# A nanobody against a DUF4440 domain-containing protein

The target was a DUF4440 domain-containing protein from Ignavibacteria.

Target sequence: MSPNEIIIKKERTILDRWITGDTFGFIEAAADEITYFDPGLEKRCTGKKEFQNWFSSFNGTFSFPDYELIDPQVQMHGDVGVLTFNFVGFMQDGSKEYWNSTEVYKLMEGEWKLIHSHWSQTKPKR

Starting nanobody, numbered sequentially like the target: DVQLQESGGGLVQAGGSLRLSCAASGSVSSLRAMGWWRQAPGKEREFVARIDDEGITNLADSVKGRFTISIDSAENTLALQMNRLKPEDTAVYYCFAVDDDLYWGQGTQVTVSS

Computed backbone of the complex, before any changes:
Amino acid sequence: MSPNEIIIKKERTILDRWITGDTFGFIEAAADEITYFDPGLEKRCTGKKEFQNWFSSFNGTFSFPDYELIDPQVQMHGDVGVLTFNFVGFMQDGSKEYWNSTEVYKLMEGEWKLIHSHWSQTKPKR
Amino acid sequence: DVQLQESGGGLVQAGGSLRLSCAASGSVSSLRAMGWWRQAPGKEREFVARIDDEGITNLADSVKGRFTISIDSAENTLALQMNRLKPEDTAVYYCFAVDDDLYWGQGTQVTVSS
């Protein structure tokens, strides 16, 4: 399995857990040095402690039936992979939510760890 | 279009078992996932279990070890085997399916008496 396929599979596994209300997939994947941006955060989240505090506060409080990961691509540069994709969440009321994401993974001690994550909301084209 | 019909709900004593079924019909060849949510009185719907088109399953922590989700692809029938039922499992159970759209069934009542 290529590094690209490994990184995409890791992200899908994290997202499969997240949509069920289990935010610990993100926490487990995070490197100590992780940085994170989210529309709900006024400032960059810096370090695994702040990241864990943020994601654990949502654990079990939010879930939705399914998602679609659209056109995931990985730009490989040595031991770093920059994963980007478009995301559609299928909400229980039948509405859809649209996001873009950048997930930066680094190979650390034989494991791909998340060192940066950025999620932004978007709107569908007309 | 996909139509979903749940069955198998009912009244059971705590510790007992039930098997829910969800029959899918219509344009079912492109379904990417199916699963179950439930709604207890006075609460929001909550996730119970899902299975995708590769057979990967996810269950809520509150039901892990007690519930099993499976699909009979020849019959397009989703099943939820519920063992060691607790009064807290009392809810209306809704089947869902997803392709490019989300579909819900009408729901089936499960009541677990103490």

Every structure and outcome here came from computation, not from measurement.

## CDR3 and the binder's arginines

Our first mutant carried the swap V98->T, in the binder's CDR3 loop, where valine rested against the target's D66 and F90. For this swap, the model expected binding to rise. Threonine stayed against D66 and gave it a hydrogen bond, while the binder's R50 gained one to the backbone of target P65. A hydroxyl on a side chain of similar size probably suited the acidic neighbour better. This mutant became the parent, the running best on which we built.

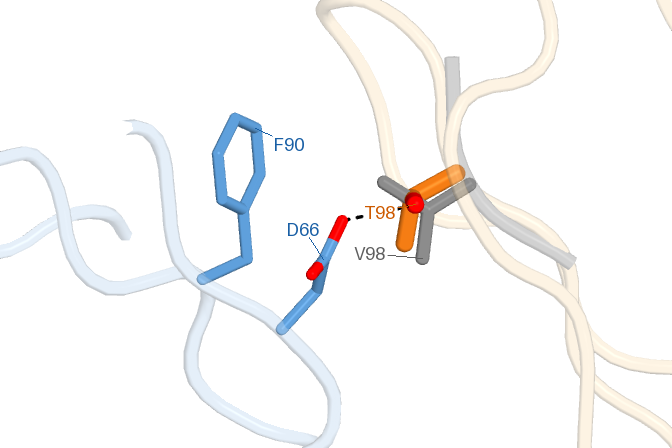
V98->T beside target D66 and F90, with the old side chain gray, the new one orange and the target's residues blue. The close-ups each come from a single predicted structure, whose polar contacts are dashed; the description keeps to bonds found in a majority of the models.

Next came R50->L, in CDR2. This arginine formed salt bridges with the target's D16 and D66, lay against I19 and bonded to the backbone of P65. The computed result was much weaker binding. The model could not place the mutant with confidence, but leucine has neither the charge nor the hydrogen-bond donors of arginine, which plausibly explained the loss.

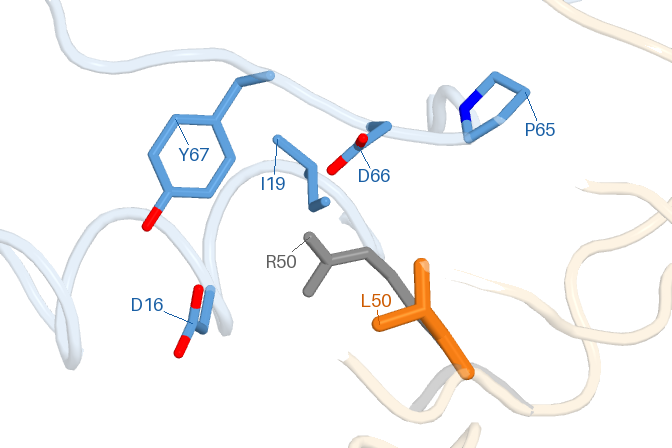
R50->L, laid onto the parent's pose, with target D16, I19, P65 and D66.

Back in CDR3, L102->F replaced a leucine that nestled against the target's P65 and Q92. This swap was expected to weaken the complex greatly. No reliable arrangement emerged, so we could only suspect that a rigid aromatic ring fitted poorly in the leucine's place.

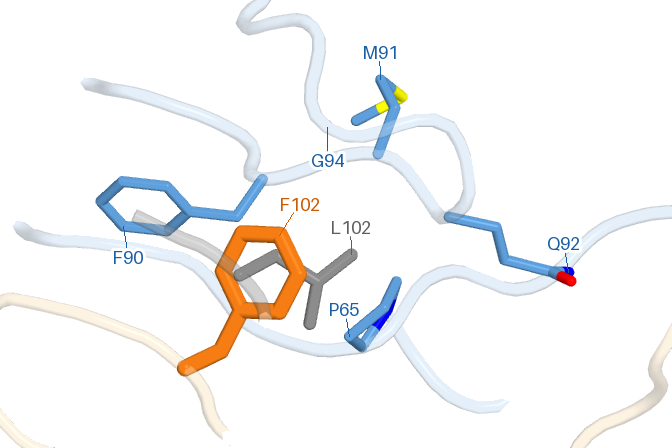
L102->F among target P65, F90, M91 and Q92.

What about L102->M, which offered the same target pair, P65 and Q92, a flexible hydrophobic chain? With methionine in the binder, binding was predicted to weaken sharply. The pose was again uncertain. Methionine is close to leucine in size, which suggested that leucine's branched shape mattered here.

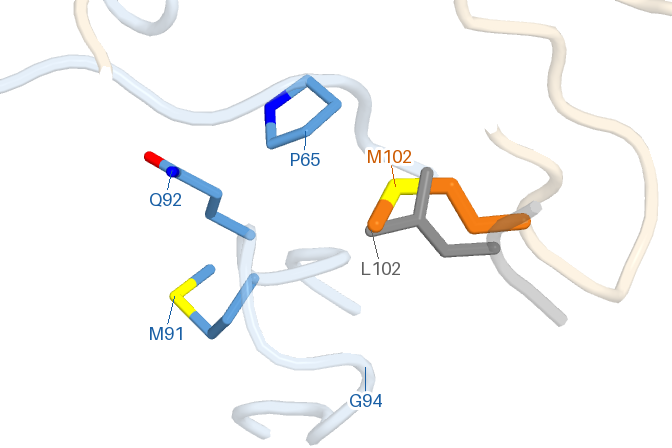
L102->M near target P65, M91, Q92 and G94.

L102->G then removed the side chain facing target P65 and Q92 altogether. For glycine, the model expected binding to fall steeply. It found no convincing way to seat the binder. Excess bulk could hardly be the trouble this time; more likely the leucine's packing was missed, and the chain may also have grown too flexible.

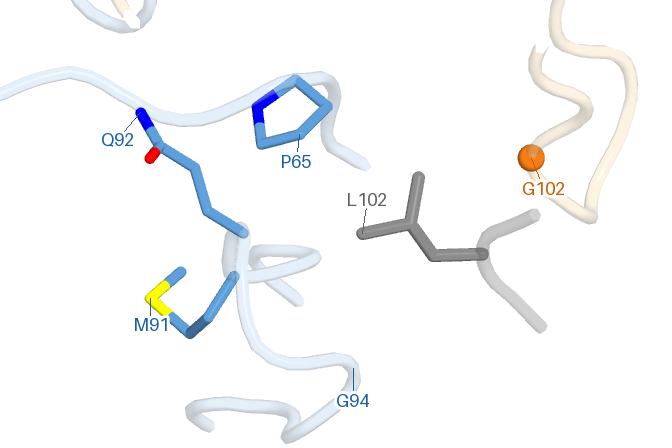
L102->G with target P65, M91, Q92 and G94.

We moved to CDR1 with R32->D. In the parent, this arginine leaned on the target's E68 and formed a salt bridge with it. The computation gave far weaker binding. There were no trustworthy new contacts to inspect, but reversing the charge beside a glutamate presumably turned attraction into repulsion.

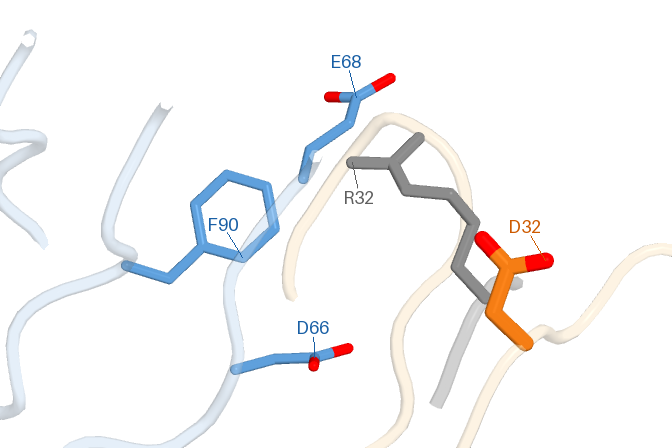
R32->D beside target D66, E68 and F90.

## Around the target's P65 and D16

The next mutant combined R50->M/F96->H/T98->I. In the parent, R50 bridged the target's D16 and D66 and touched I19 and P65, F96 in CDR3 sat against P65, and T98 hydrogen-bonded to D66. Together, these swaps were expected to weaken the complex.

The binder shifted. M50 now met the target's R17 and T20, H96 only grazed I19 and P65, and I98 lay against D16. The binder's R32 left target E68 for a salt bridge with D16, which put it against the positively charged R12, and framework W37 lost target Q92. Removing two polar partners of D66 may have let the binder slide, though no single swap could be blamed.

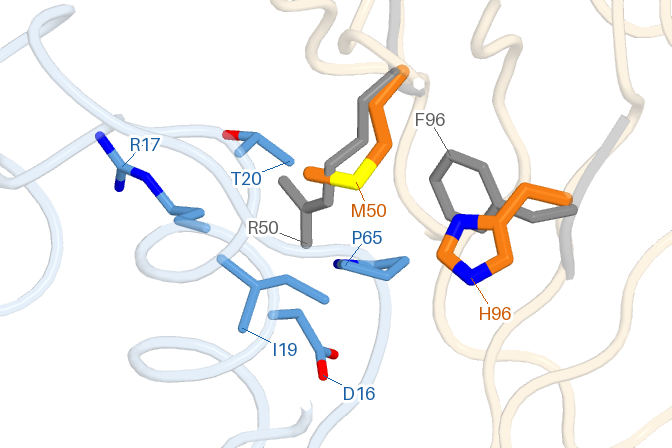
R50->M and F96->H, with the parent laid onto the new pose, near target D16, R17, I19, T20 and P65.

R32->G/N58->G/F96->Y touched all three loops. R32 had paired with the target's E68, N58 in CDR2 had rested on D16, and F96 on P65. With these swaps introduced, binding was predicted to become much weaker. The model settled on no dependable pose. The two glycines gave up contacting side chains and tyrosine added a hydroxyl, and any of these changes might have contributed.

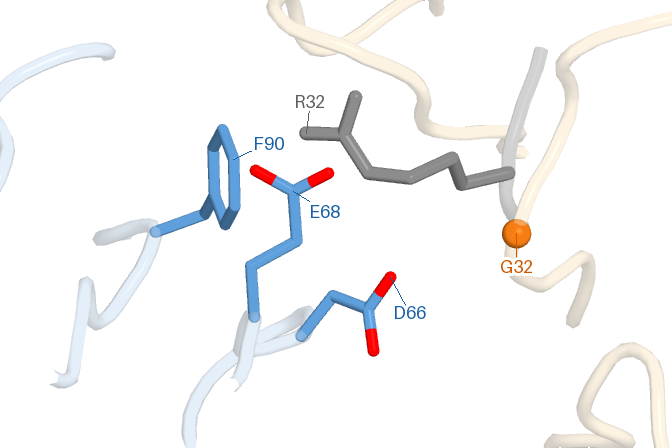
R32->G with target D66, E68 and F90.

Then came N58->H/D101->G/L102->W. N58 lay against the target's D16, D101 in CDR3 just brushed F90 and K96, and L102 covered P65 and Q92. For this combination, the model expected a large fall in binding.

The binder adopted a different pose, with H58 against target R17 and G101 making no lasting contact. W102 lay on the target's I19, D66 and Y67 and hydrogen-bonded to the Y67 backbone. Those new contacts evidently did not make up for the old arrangement. Tryptophan may have been too large for the leucine's site, but it had not been changed alone.

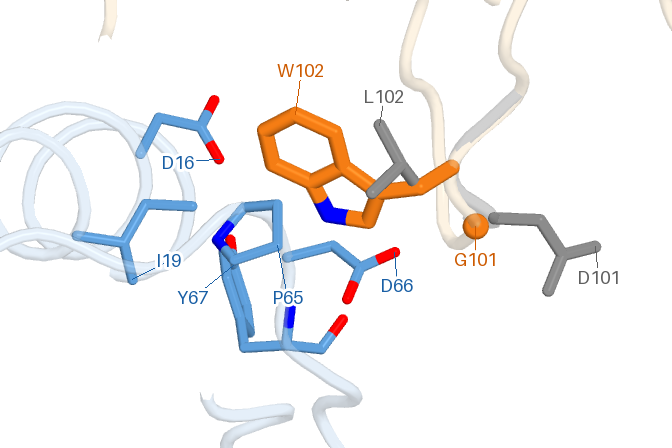
L102->W and D101->G, with the parent laid onto the new pose, near target I19, P65, D66 and Y67.

F96->G took away just the ring that sat on target P65. The computed outcome was far weaker binding. Glycine kept no stable contact, and the effects spread: the binder's R32 lost its salt bridge to E68, R50 its bond to the P65 backbone, and framework W104 its packing against Q92. Aromatic rings stack well on proline, and this one probably steadied the surrounding contacts too.

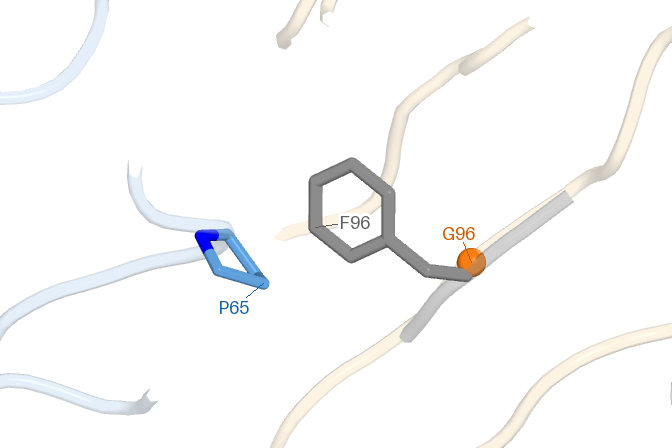
F96->G beside target P65.

We returned to the leucine on target P65 and Q92 with L102->Y. This swap was expected to leave the complex much weaker. The binder's placement was unresolved. As with phenylalanine, a flat ring seemed a poor substitute for a branched aliphatic chain, and the added hydroxyl brought no rescue.

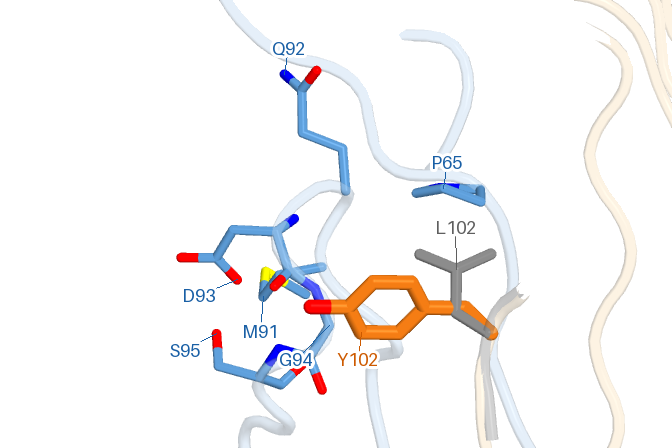
L102->Y, laid onto the parent's pose, with target P65, M91, Q92 and D93.

L102->R put a long, charged chain at that same contact with target P65 and Q92. With arginine there, binding was predicted to drop a long way. Again the model offered no firm pose. Burying a charge may have added a cost, but the simplest reading across these swaps was that the site favored leucine's particular shape.

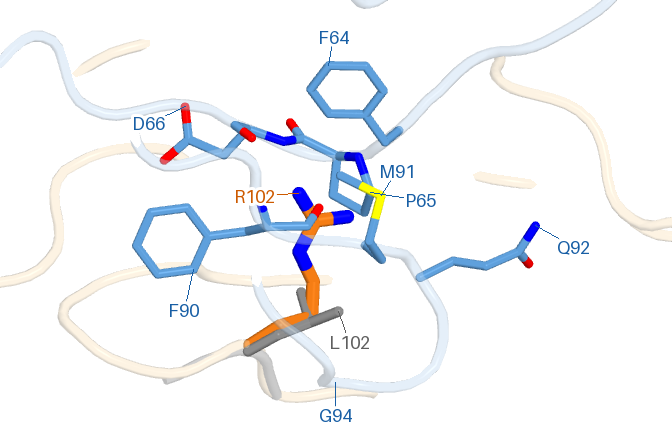
L102->R, laid onto the parent's pose, with target P65, D66, F90 and Q92.

In R32->K/D100->G/L102->Y, the arginine paired with target E68 changed along with the leucine on P65 and Q92. So did CDR3's D100, which sat near the like-charged E68 and hydrogen-bonded through its backbone to target K96. Here the model expected binding to fall heavily, and it could not position the binder reliably. Since L102->Y alone had brought a large predicted loss, we learned little about the other two swaps.

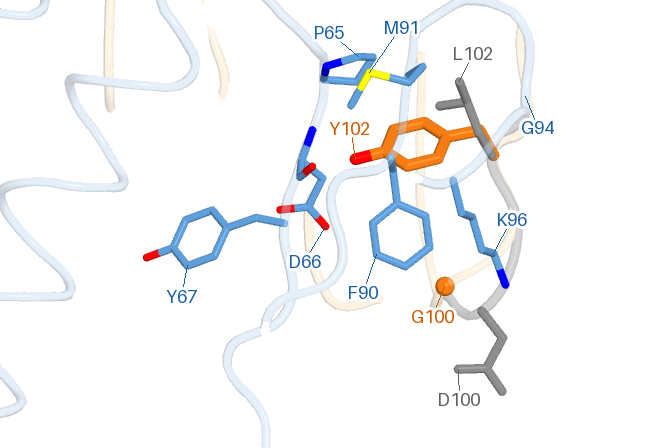
L102->Y and D100->G, laid onto the parent's pose, with target P65, D66, F90 and K96.

## CDR2 opposite the target's D16

D52->N changed a CDR2 aspartate that lay close to another negative charge, the target's D16. The computation gave tighter binding. Asparagine only skimmed D16, and no new bond appeared, so the benefit probably came from relieving repulsion while keeping nearly the same shape. This mutant, carrying both N52 and T98, became the parent.

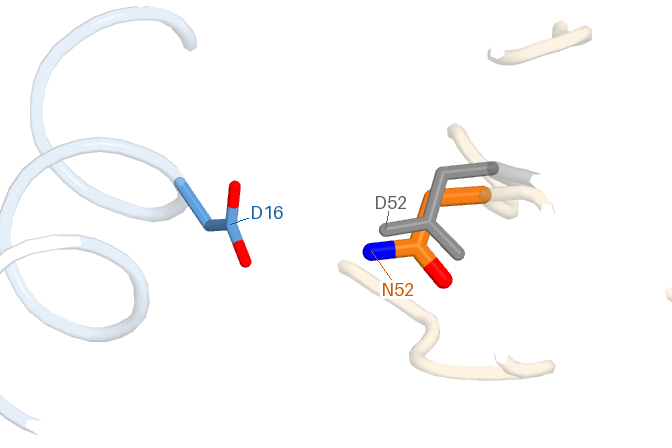
D52->N beside target D16.

On that parent, R50->I again replaced the arginine that spanned target D16 and D66 and contacted I19 and P65. The swap was expected to weaken the complex severely. No credible pose came out of it. Every hydrophobic replacement at this position, alone or in company, had fared poorly, which pointed to a need for positive charge between the two aspartates.

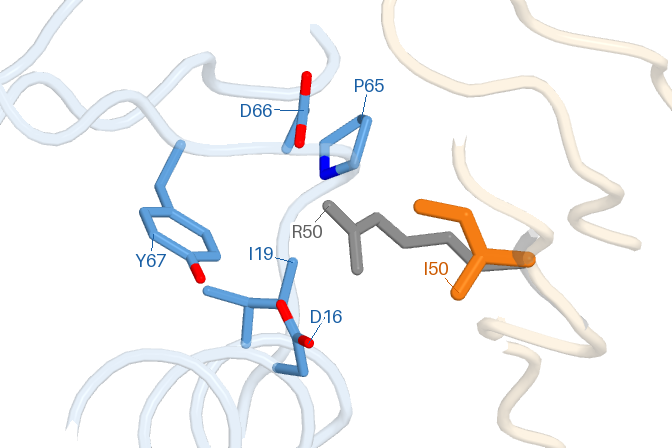
R50->I, laid onto the parent's pose, with target D16, I19, P65 and D66.

## The edges of CDR2 and CDR3

Next was I56->V/D99->S/D100->E. I56 in CDR2 made only glancing contact with target D16, as D99 in CDR3 did with F90. D100 sat near the target's E68, with its backbone bonded to K96. With these swaps in the binder, binding was predicted to improve.

V56 and S99 kept the same faint contacts. E100 retained the backbone bond, but its charge was no longer close to E68, and the binder's unchanged D101 gained a salt bridge with target K96. Less crowding of negative charge may have helped the loop settle, although the credit belonged to the set. All three swaps passed into the new parent.

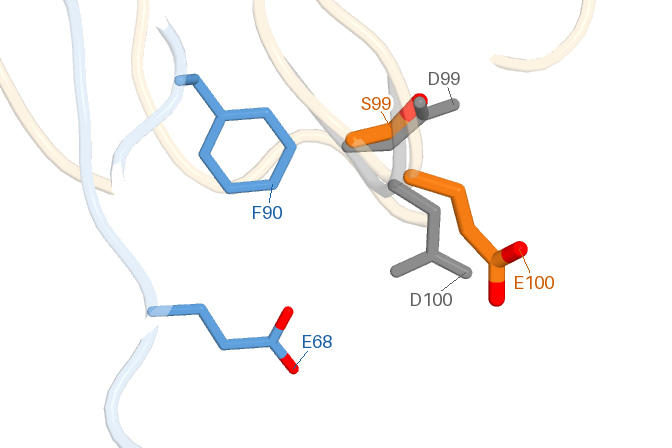
D100->E and D99->S with target E68 and F90.

D101->E lengthened the acid that now paired with target K96. For this swap, the model expected binding to hold. Glutamate made the same salt bridge, suggesting that a flexible lysine could accommodate either length. The parent kept D101.

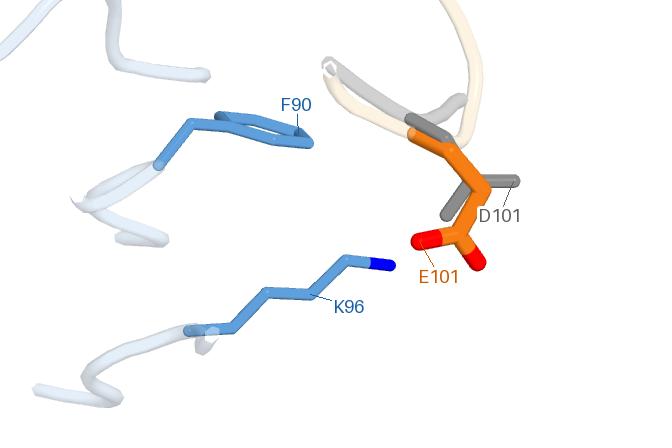
D101->E beside target F90 and K96.

E100->D undid one of the recent swaps, at the residue whose backbone bonded to target K96. Computed binding was essentially unaltered. Aspartate kept that bond, as one might expect of a main-chain contact. The extra length at position 100 therefore seemed unnecessary for the earlier gain. The parent retained E100.

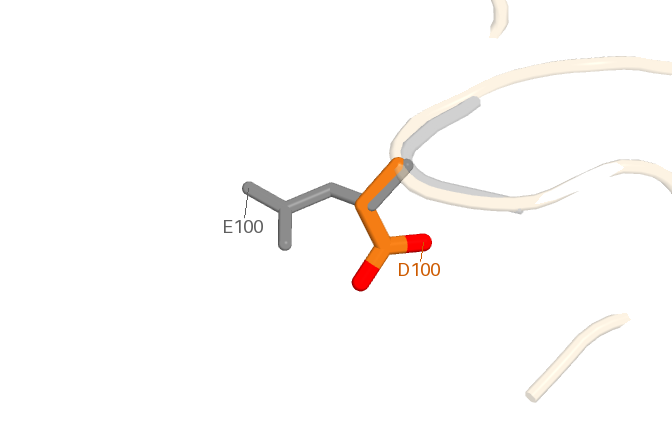
A close-up of E100->D in the binder.

D53->S removed a CDR2 acid that had no persistent contact with the target. This swap was expected to leave the complex about as strong as before. Serine found no partner either. Unlike D52, this acid was presumably too far from the target's charges to matter, and the swap was not carried forward.

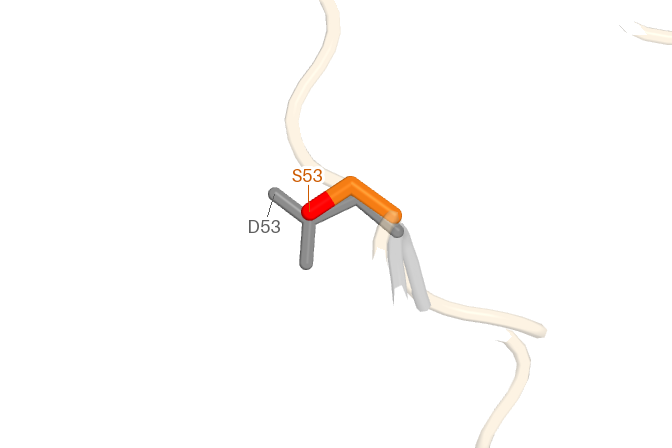
A close-up of D53->S in the binder.

## The whole interface

The best design carried D52->N/I56->V/V98->T/D99->S/D100->E. It had a confidently modelled interface and was predicted to bind far better than the starting nanobody.

Its sequence was: DVQLQESGGGLVQAGGSLRLSCAASGSVSSLRAMGWWRQAPGKEREFVARINDEGVTNLADSVKGRFTISIDSAENTLALQMNRLKPEDTAVYYCFATSEDLYWGQGTQVTVSS

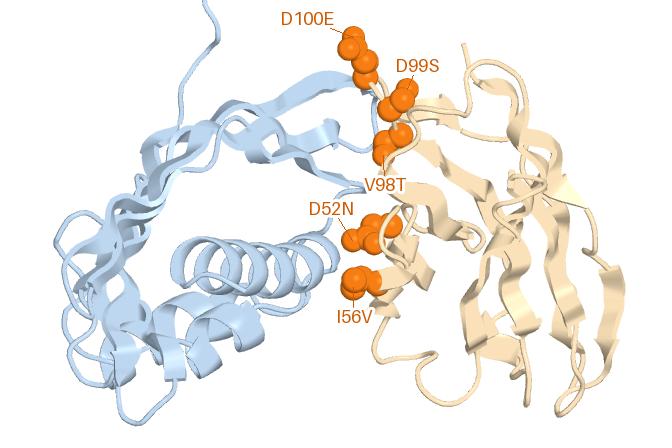
The final complex, with the target pale blue, the binder pale orange and the side chains that differ from the start as orange spheres.

So what did this target want from a binder? Against its acidic residues, the predictions favored positive charge and hydrogen-bond donors. The binder's R50 bridged target D16 and D66, and T98 offered D66 a hydroxyl. Binder R32, which paired with E68 in an intermediate parent, bridged to D66 in the final model, as it had at the start, while bonding to the Y67 backbone and resting on E68 and F90. Near target D16, a neutral amide at binder position 52 was preferred to an acid.

Around the target's P65 and Q92, the predictions favored closely fitted packing, with the binder's F96 ring on the proline and leucine specifically at 102. Framework W37 and W104 flanked that patch, with R45 on target Q92 and F47 on T20, though none of these four was varied. Facing target K96, either acid served at binder position 101, and position 100 contributed through its backbone.

The predictions argued against hydrophobic replacements for the binder's R50, an acid at 32, stripping the ring from 96, and every alternative tried at 102. They favored keeping those anchors and making small adjustments of polarity and charge around them.